User: The target is a pyridoxamine 5'-phosphate oxidase-related FMN-binding protein from Catenulispora, possibly one domain of it: MELLDHLSDADRQRVLGRLNSNLMVWLTTVRPDGQPVSVPVWFLAREDGTLLIYSRANKAKLANIAANPKVSLGLDVTDIGRNIVRLEGVAHHDPSLPRAHEHPAFLAKYIERMGAMFDTPENFGDQFTAGLVIQLTKVYVG

The starting design is a 68-residue minibinder: NVDEEELEELIDYLRSYLEEYLKDNDIDDEDSELYYSAFSNLVKHFKKNGVSLKELVEGFFEFIQIMQ

Predicted structure:
Amino acid sequence: MELLDHLSDADRQRVLGRLNSNLMVWLTTVRPDGQPVSVPVWFLAREDGTLLIYSRANKAKLANIAANPKVSLGLDVTDIGRNIVRLEGVAHHDPSLPRAHEHPAFLAKYIERMGAMFDTPENFGDQFTAGLVIQLTKVYVG
Amino acid sequence: NVDEEELEELIDYLRSYLEEYLKDNDIDDEDSELYYSAFSNLVKHFKKNGVSLKELVEGFFEFIQIMQ
Repeated sequence: MELLDHLSDADRQRVLGRLNSNLMVWLTTVRPDGQPVSVPVWFLAREDGTLLIYSRANKAKLANIAANPKVSLGLDVTDIGRNIVRLEGVAHHDPSLPRAHEHPAFLAKYIERMGAMFDTPENFGDQFTAGLVIQLTKVYVG
Repeated sequence: NVDEEELEELIDYLRSYLEEYLKDNDIDDEDSELYYSAFSNLVKHFKKNGVSLKELVEGFFEFIQIMQ
């Protein structure tokens, strides 16, 4: 992921580790009236510098990115604000993506949780039909 | 290793929380059925696999969040 090339080796490994292991990221989108809204989502960080998210159809985040594709993403921090990973990117809905249960890397990351909440990965994929791709443009570490 | 009475009390609490959450967020009846189905699956999964009460609570709020 070339976006991280300016980081020290330690910071790069910390960011990559968190992107790989953390289950949730806070996705911030902007409503047409200008109000930022943050919701937590599952995500897959890909080696090409994108994040993959599957959303339920007809949710506010989809309409927001269609009108304004600029997004912010933040991973959780410690109590004192340590281990900051904040990302910026440009988001779009990609109907050419496979369903979530047919995307091998996304399935591998979330298969246990899909089973726990939705009984089967296919049931999750049938509900979370909107594939979103976020091209990352900036990383901030703390 | 999970106390059955404590588990059922937690399930009842989470069910009540879900009912209030759906009402407070104006979730329609059709969409509410999806939430209850997922809750039922989560409870079934917990009872079958014997995970901790903490994990049940964490799974519950995770599913609430991703349904947004």

Where do they meet?

Reply: The site spans a helical patch of the target around Arg113, Ala116, Met117 and Phe118, strand residues Val39 and Pro40, and loop residues including Met24, Trp42, Arg56 and Phe128. The binder uses its second and third helices and its terminal Gln68. All the structures and binding effects described here are computed predictions, not measurements.

User: The edits are all in the binder, each step building on the running best. What does Met67 to Val do?

Reply: It is predicted to destabilize the complex severely and is dropped. Met67, in helix 3, lies against target Arg56, Phe118 and Phe128. With Val, the binder has no reliable placement. A short, branched side chain may lack methionine's reach and fit the helix less well.

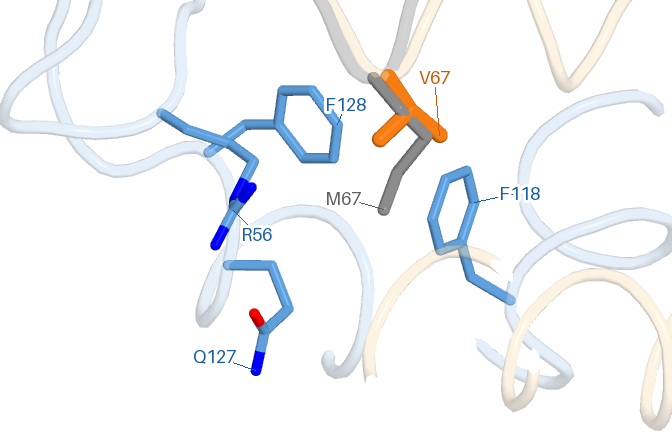
Met67 to Val near target Arg56, Phe118, Gln127 and Phe128, with the old side chain gray, the new one orange and target residues blue. These views use one predicted model apiece and draw its polar contacts as dashes; the text counts only contacts that most of the models share.

User: And Gly59 to Leu, in the same helix?

Reply: That comes out far ahead in the prediction and becomes the running best. Gly59 only grazes target Arg113 and Met117, whereas Leu rests against Arg113. Binder Asn41 gains a hydrogen bond to the target's Met117 backbone, and binder Leu42 and Phe63 gain contacts with target Met117 and Phe118, respectively. Leucine probably fills a gap and steadies the helix.

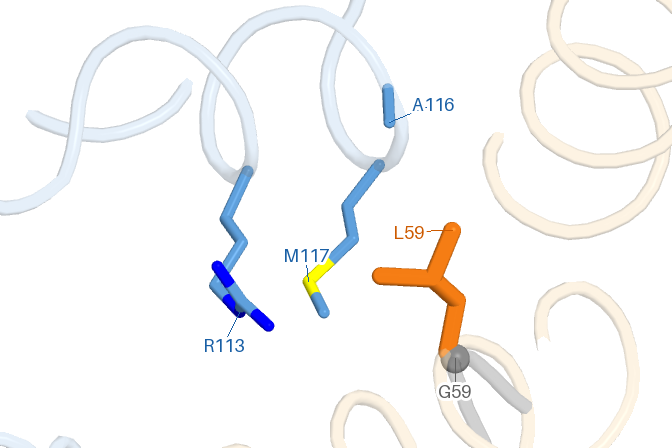
Gly59 to Leu beside target Arg113, Ala116 and Met117.

User: What about Gln68 to Ala, at the tail?

Reply: The predicted effect is negative, so Gln stays. Both residues hydrogen-bond to target Lys61 through their backbone, and the contacts leave the difference unexplained.

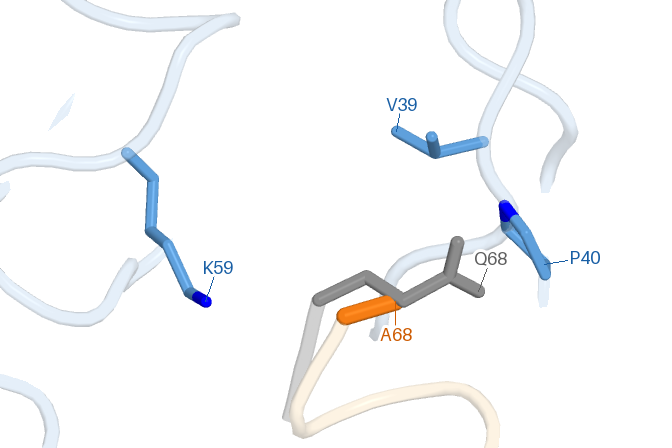
Gln68 to Ala near target Val39, Pro40 and Lys59.

User: And Gln68 to Ile?

Reply: It is expected to hurt badly and is discarded. Ile keeps the bond to target Lys61 and adds contact with target Val39, but helix 2 is disturbed. Binder Asn41 switches from the target's Met117 backbone to those of Gly115 and Ala116. Binder Leu42 loses its backbone bond to target Ala116 and its contact with Met117. The local gain seems to cost a better fit elsewhere.

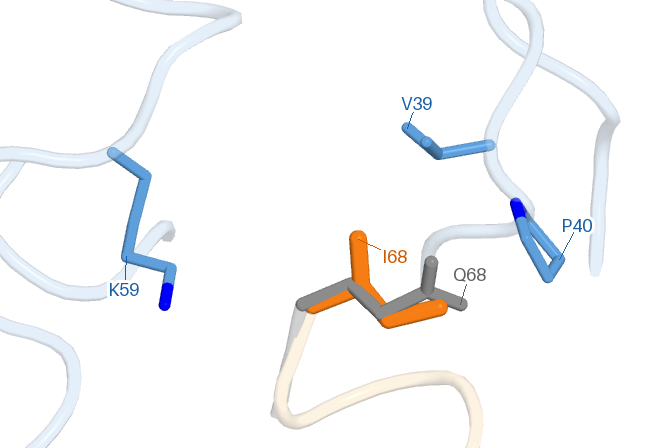
Gln68 to Ile near target Val39, Pro40 and Lys59.

User: How does Leu59 to Val fare?

Reply: It comes out behind in the prediction, and Leu remains. Val touches target Met117 as well as Arg113, but binder Asn41 and Leu42 lose their hold on Met117. Leucine's length and greater taste for helices may support that arrangement better.

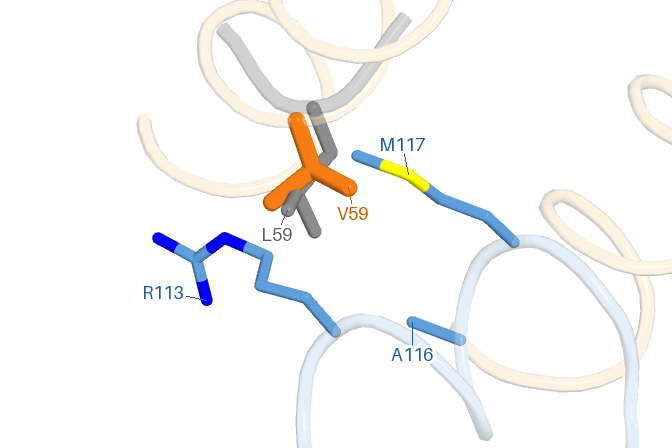
Leu59 to Val beside target Arg113, Ala116 and Met117.

User: Suppose Asp31 to Tyr, Leu34 to Ala and Leu59 to Met come together.

Reply: They are predicted to weaken binding greatly, and none is kept. In helix 2, Asp31 forms a salt bridge with target Arg56 and Leu34 leans on target Gln127, while Leu59 meets target Arg113. Tyr removes a charge and Ala removes bulk, but the resulting arrangement is too uncertain to interpret, and no single edit can be blamed.

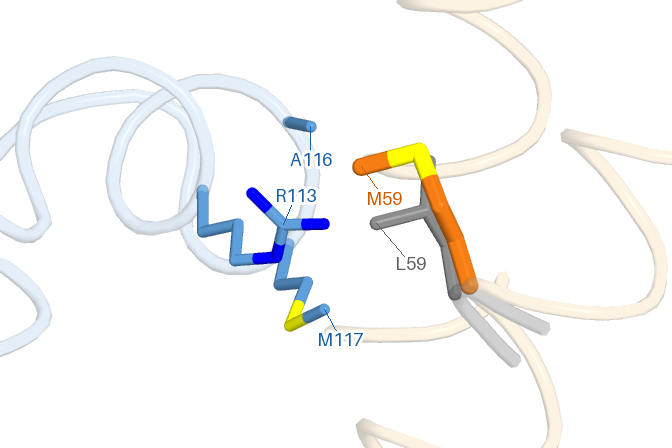
Leu59 to Met beside target Arg113, Ala116 and Met117.

User: What about Gln65 to Ile, Ile66 to Leu and Met67 to Glu, in helix 3?

Reply: The set is expected to hurt and is left out. Ile65 stays on target Pro40, while Leu66 trades target Phe128 for Val41. Glu67 leaves methionine's site for target Val39 and Pro40 and a salt bridge with target Lys61. Binder Asp31 also switches from target Arg56 to Lys59. The new pairings apparently fail to repay the lost packing on aromatic rings, though the edits' shares are unknown.

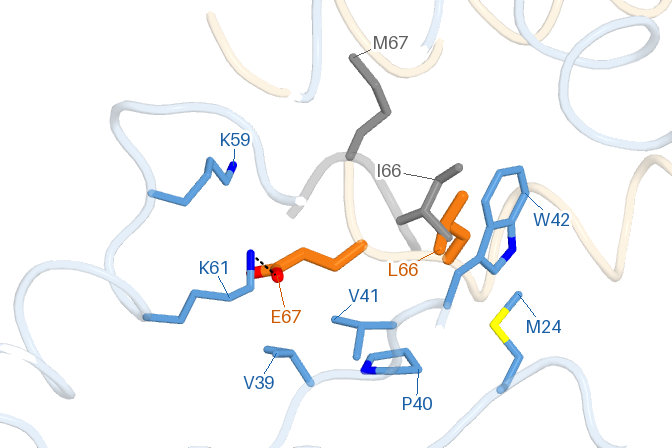
Ile66 to Leu and Met67 to Glu among target Met24, Val39, Pro40, Val41, Trp42, Lys59 and Lys61.

User: And Leu34 to Pro with Phe63 to Glu and Met67 to Phe?

Reply: The predicted effect is strongly negative, so all are dropped. No dependable model of the complex emerges. Proline could disrupt helix 2, Glu puts a charge where Phe63 meets nonpolar target Met117 and Phe118, and Phe67 replaces a flexible chain with a rigid ring. Any of these could contribute.

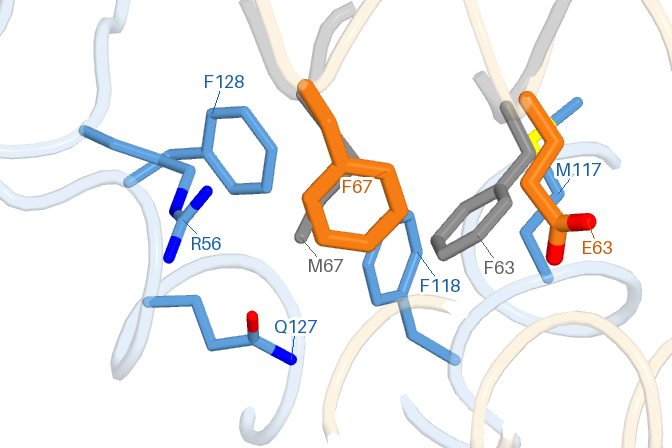
Met67 to Phe and Phe63 to Glu near target Arg56, Met117, Phe118, Gln127 and Phe128.

User: What does Phe63 to Tyr do alone?

Reply: It falls far behind in the prediction, and Phe stays. Tyr keeps contact with target Met117 but loses Phe118. Binder Asn41 and Leu42 also let go of Met117, and binder Met67 loses its backbone bond to target Lys59. There may be too little room for the added hydroxyl.

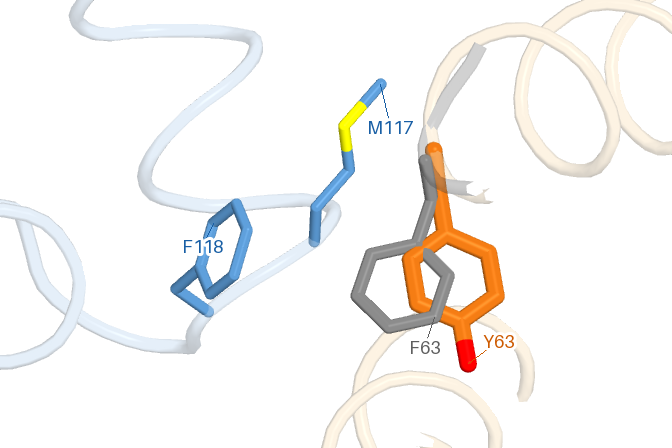
Phe63 to Tyr beside target Met117 and Phe118.

User: How about Leu34 to His?

Reply: This is predicted to weaken binding and is not kept. His still touches target Gln127, and binder Asp31 gains a salt bridge with target Lys59. However, binder Phe63 loses target Phe118, and binder Met67 loses its bond to Lys59. The polar ring may seat the binder less well than leucine does.

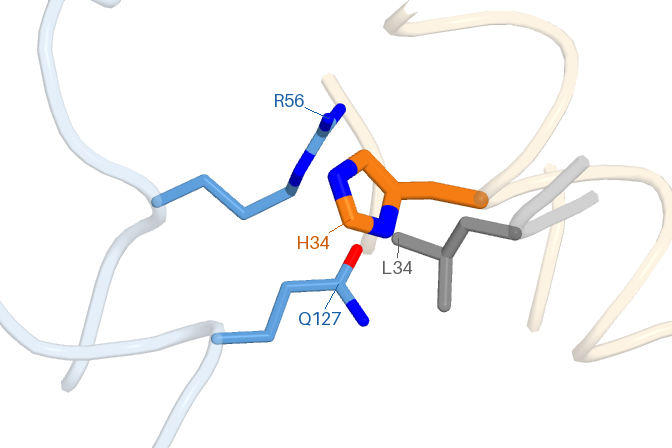
Leu34 to His near target Arg56 and Gln127.

User: What happens with Leu34 to Gln, Leu59 to Phe and Met67 to Gln?

Reply: They are predicted to destabilize the complex greatly, and the running best stands. Phe59 spreads over target Arg113, Ala116 and Met117. Both glutamines hydrogen-bond to target Arg56, giving up packing on target Gln127, Phe118 and Phe128, and binder Asp31 loses its salt bridge. Swapping packing for hydrogen bonds may be a poor trade here, but the edits are not separated.

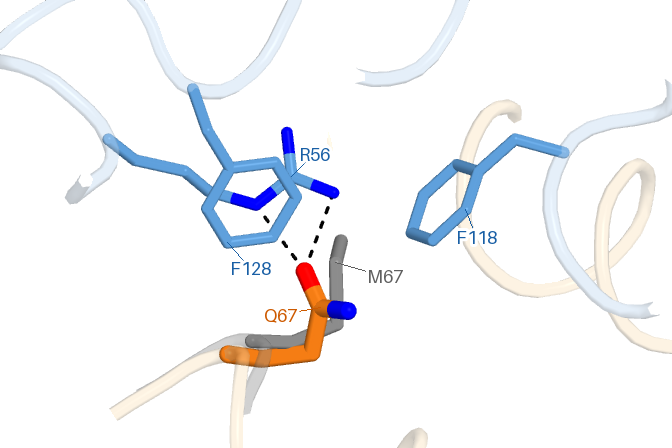
Met67 to Gln near target Arg56, Phe118 and Phe128.

User: And Phe63 to Trp?

Reply: Trp is expected to hurt a great deal and is discarded. It touches target Met117 and Phe118 just as Phe does, but binder Leu42 loses its packing and backbone bond with target Ala116, and binder Asn41 loses its bond to Met117. As with Tyr, a bigger side chain seems to dislodge helix 2.

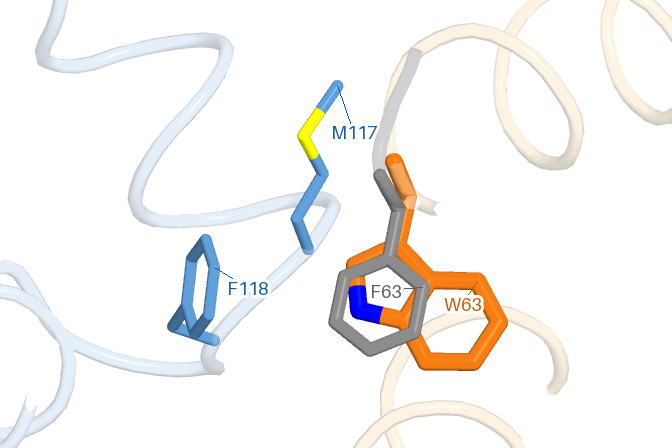
Phe63 to Trp beside target Met117 and Phe118.

User: What about Leu42 to Ile, in helix 2?

Reply: It is predicted to strengthen binding and is carried forward. Ile keeps the backbone bond to target Ala116 and the contact with Met117, though it no longer packs against Ala116. Binder Leu59 now reaches both, while binder Met67 loses target Phe118. The different branching may let the two helices share this patch better.

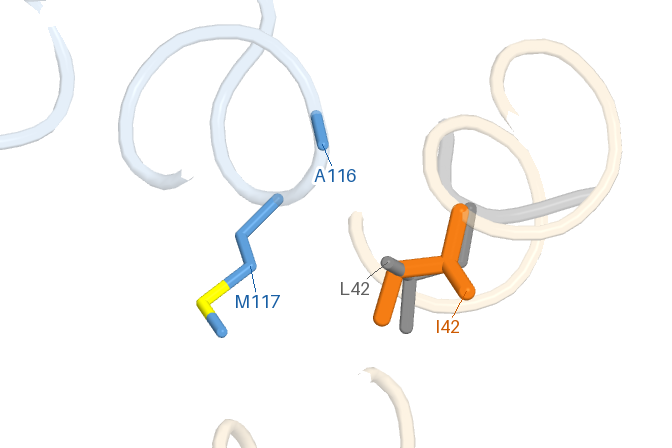
Leu42 to Ile beside target Ala116 and Met117.

User: How do Phe39 to Leu, His45 to Tyr and Gln65 to Met fare together?

Reply: They come out ahead in the prediction, and all join the running best. Position 39, in helix 2, has no lasting target contact either way. His45 touches target Ala116, and the longer Tyr adds packing and a hydrogen bond with target Glu112. Met65 keeps glutamine's contact with target Pro40 and adds nonpolar target Met24. Binder Asn41 also settles against target Met117 and Asp119, while binder Leu59 loses Met117. The wider coverage plausibly helps, but the credit belongs to the set.

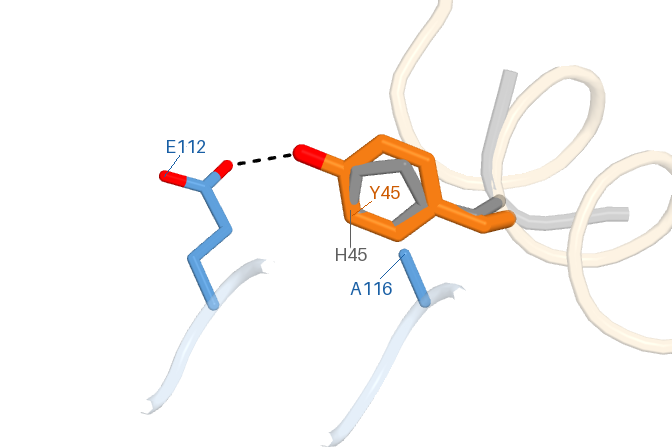
His45 to Tyr beside target Glu112 and Ala116.

User: What does Glu62 to Tyr do?

Reply: Its predicted effect is heavily negative, so Glu stays. From helix 3, Glu62 forms a salt bridge with target Arg113, hydrogen-bonds to target Trp42, and lies against target Met24 and Met117. Tyr retains only the Met24 contact. A neutral ring probably cannot replace a carboxylate serving both polar partners.

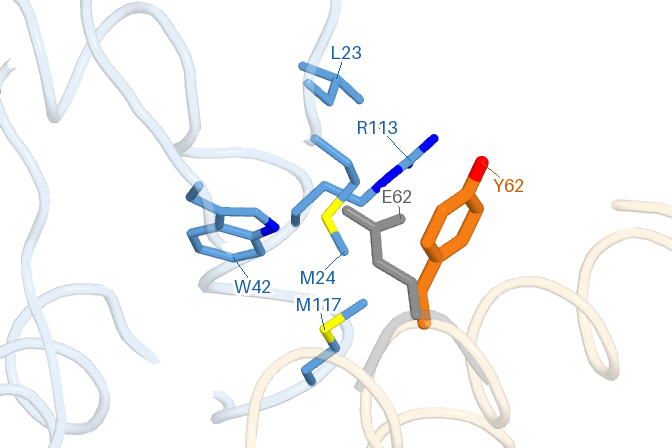
Glu62 to Tyr among target Leu23, Met24, Trp42, Arg113 and Met117.

User: And Ser16 to Ala, in helix 1?

Reply: It comes out about level in the prediction and is not adopted. Neither residue makes lasting contact with the target.

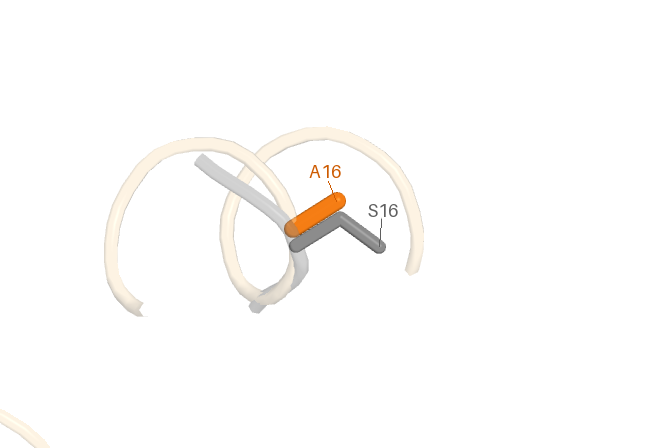
Ser16 to Ala, with no target residue close enough to draw.

User: What about Val43 to Thr?

Reply: The predicted effect is roughly neutral, and Val stays. Although it is in helix 2, neither this side chain nor its similarly shaped polar replacement steadily touches the target.

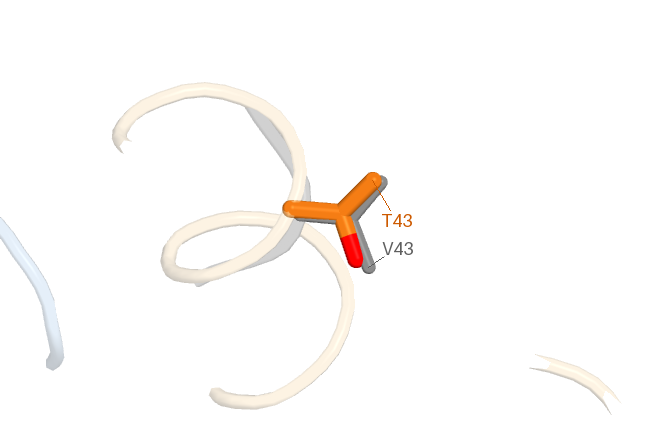
Val43 to Thr, with no target residue close enough to draw.

User: And Asp12 to Ala?

Reply: It is expected to make little difference, so Asp remains. This helix 1 position is off the interface, and its charge has no steady target partner to lose.

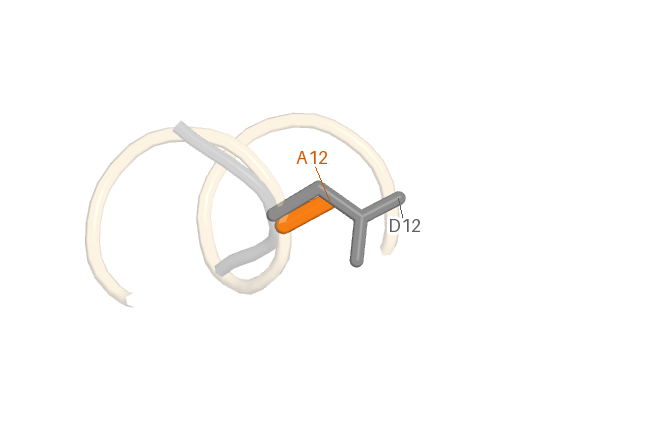
Asp12 to Ala, with no target residue close enough to draw.

User: What happens with Asn41 to Asp, Glu62 to Ile and Phe63 to Thr?

Reply: They are predicted to weaken binding sharply, and none is kept. Asp41 loses the bond to the target's Met117 backbone and brings a negative charge near target Asp119. Ile62 gives up the polar links to target Trp42 and Arg113, while the smaller Thr63 still touches target Met117 and Phe118. Binder Ile42 and Tyr45 lose their hydrogen bonds too, although binder Lys44 gains a salt bridge with Asp119. Repulsion and lost bonds are plausible causes, but their shares are unknown.

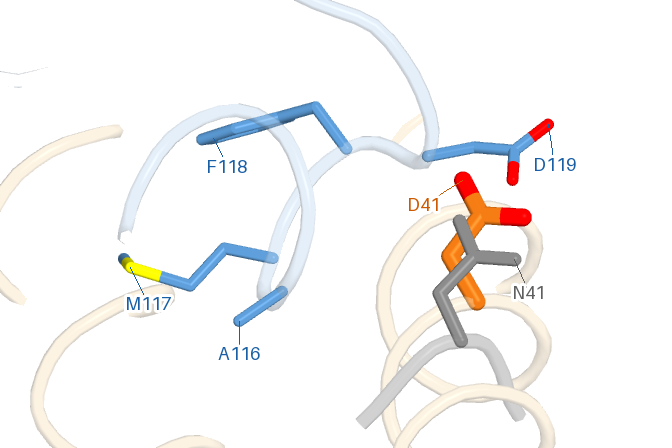
Asn41 to Asp near target Ala116, Met117, Phe118 and Asp119.

User: Which design is best overall?

Reply: It carries Phe39 to Leu, Leu42 to Ile, His45 to Tyr, Gly59 to Leu and Gln65 to Met. It comes out far ahead of the start in the prediction, with a confidently modelled interface.

Its sequence is: NVDEEELEELIDYLRSYLEEYLKDNDIDDEDSELYYSALSNIVKYFKKNGVSLKELVELFFEFIMIMQ

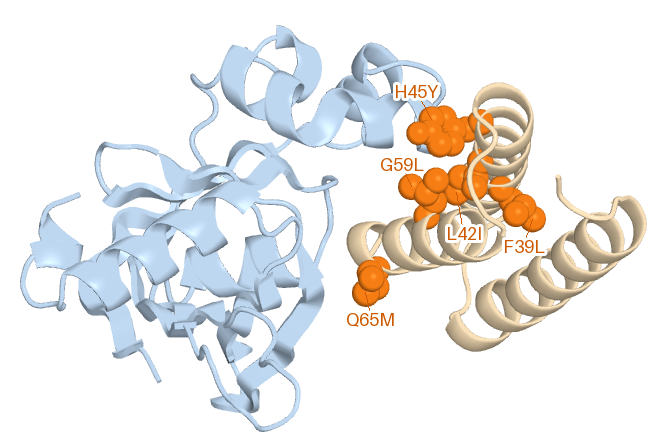
The final complex, with the target pale blue, the binder pale orange and side chains that differ from the start as orange spheres.

User: So what does this target want from a binder?

Reply: The predictions favor a close nonpolar fit around target Ala116, Met117 and Phe118, supplied by binder Ile42, Leu59 and Phe63. Binder Ile66 and Met67 extend that packing to target Phe128, and binder Leu34 rests on target Gln127.

Among polar contacts, they favor binder Glu62 pairing with target Arg113 and Trp42. The best design also has binder Asp31 on target Arg56, neutral binder Asn41 on the target's Met117 backbone, and Gln at the tail. Binder Tyr45 and Met65 widen the interface, though their support comes only from a combined step.

The predictions argue against Gly or Val at binder position 59, anything larger than Phe at 63, Tyr at 62, Val at 67, His at 34, and Ala or Ile at 68. An acid facing target Asp119 is also suspect. Above all, they disfavor edits that loosen helix 2 from target Ala116 and Met117, even when those edits add a contact elsewhere.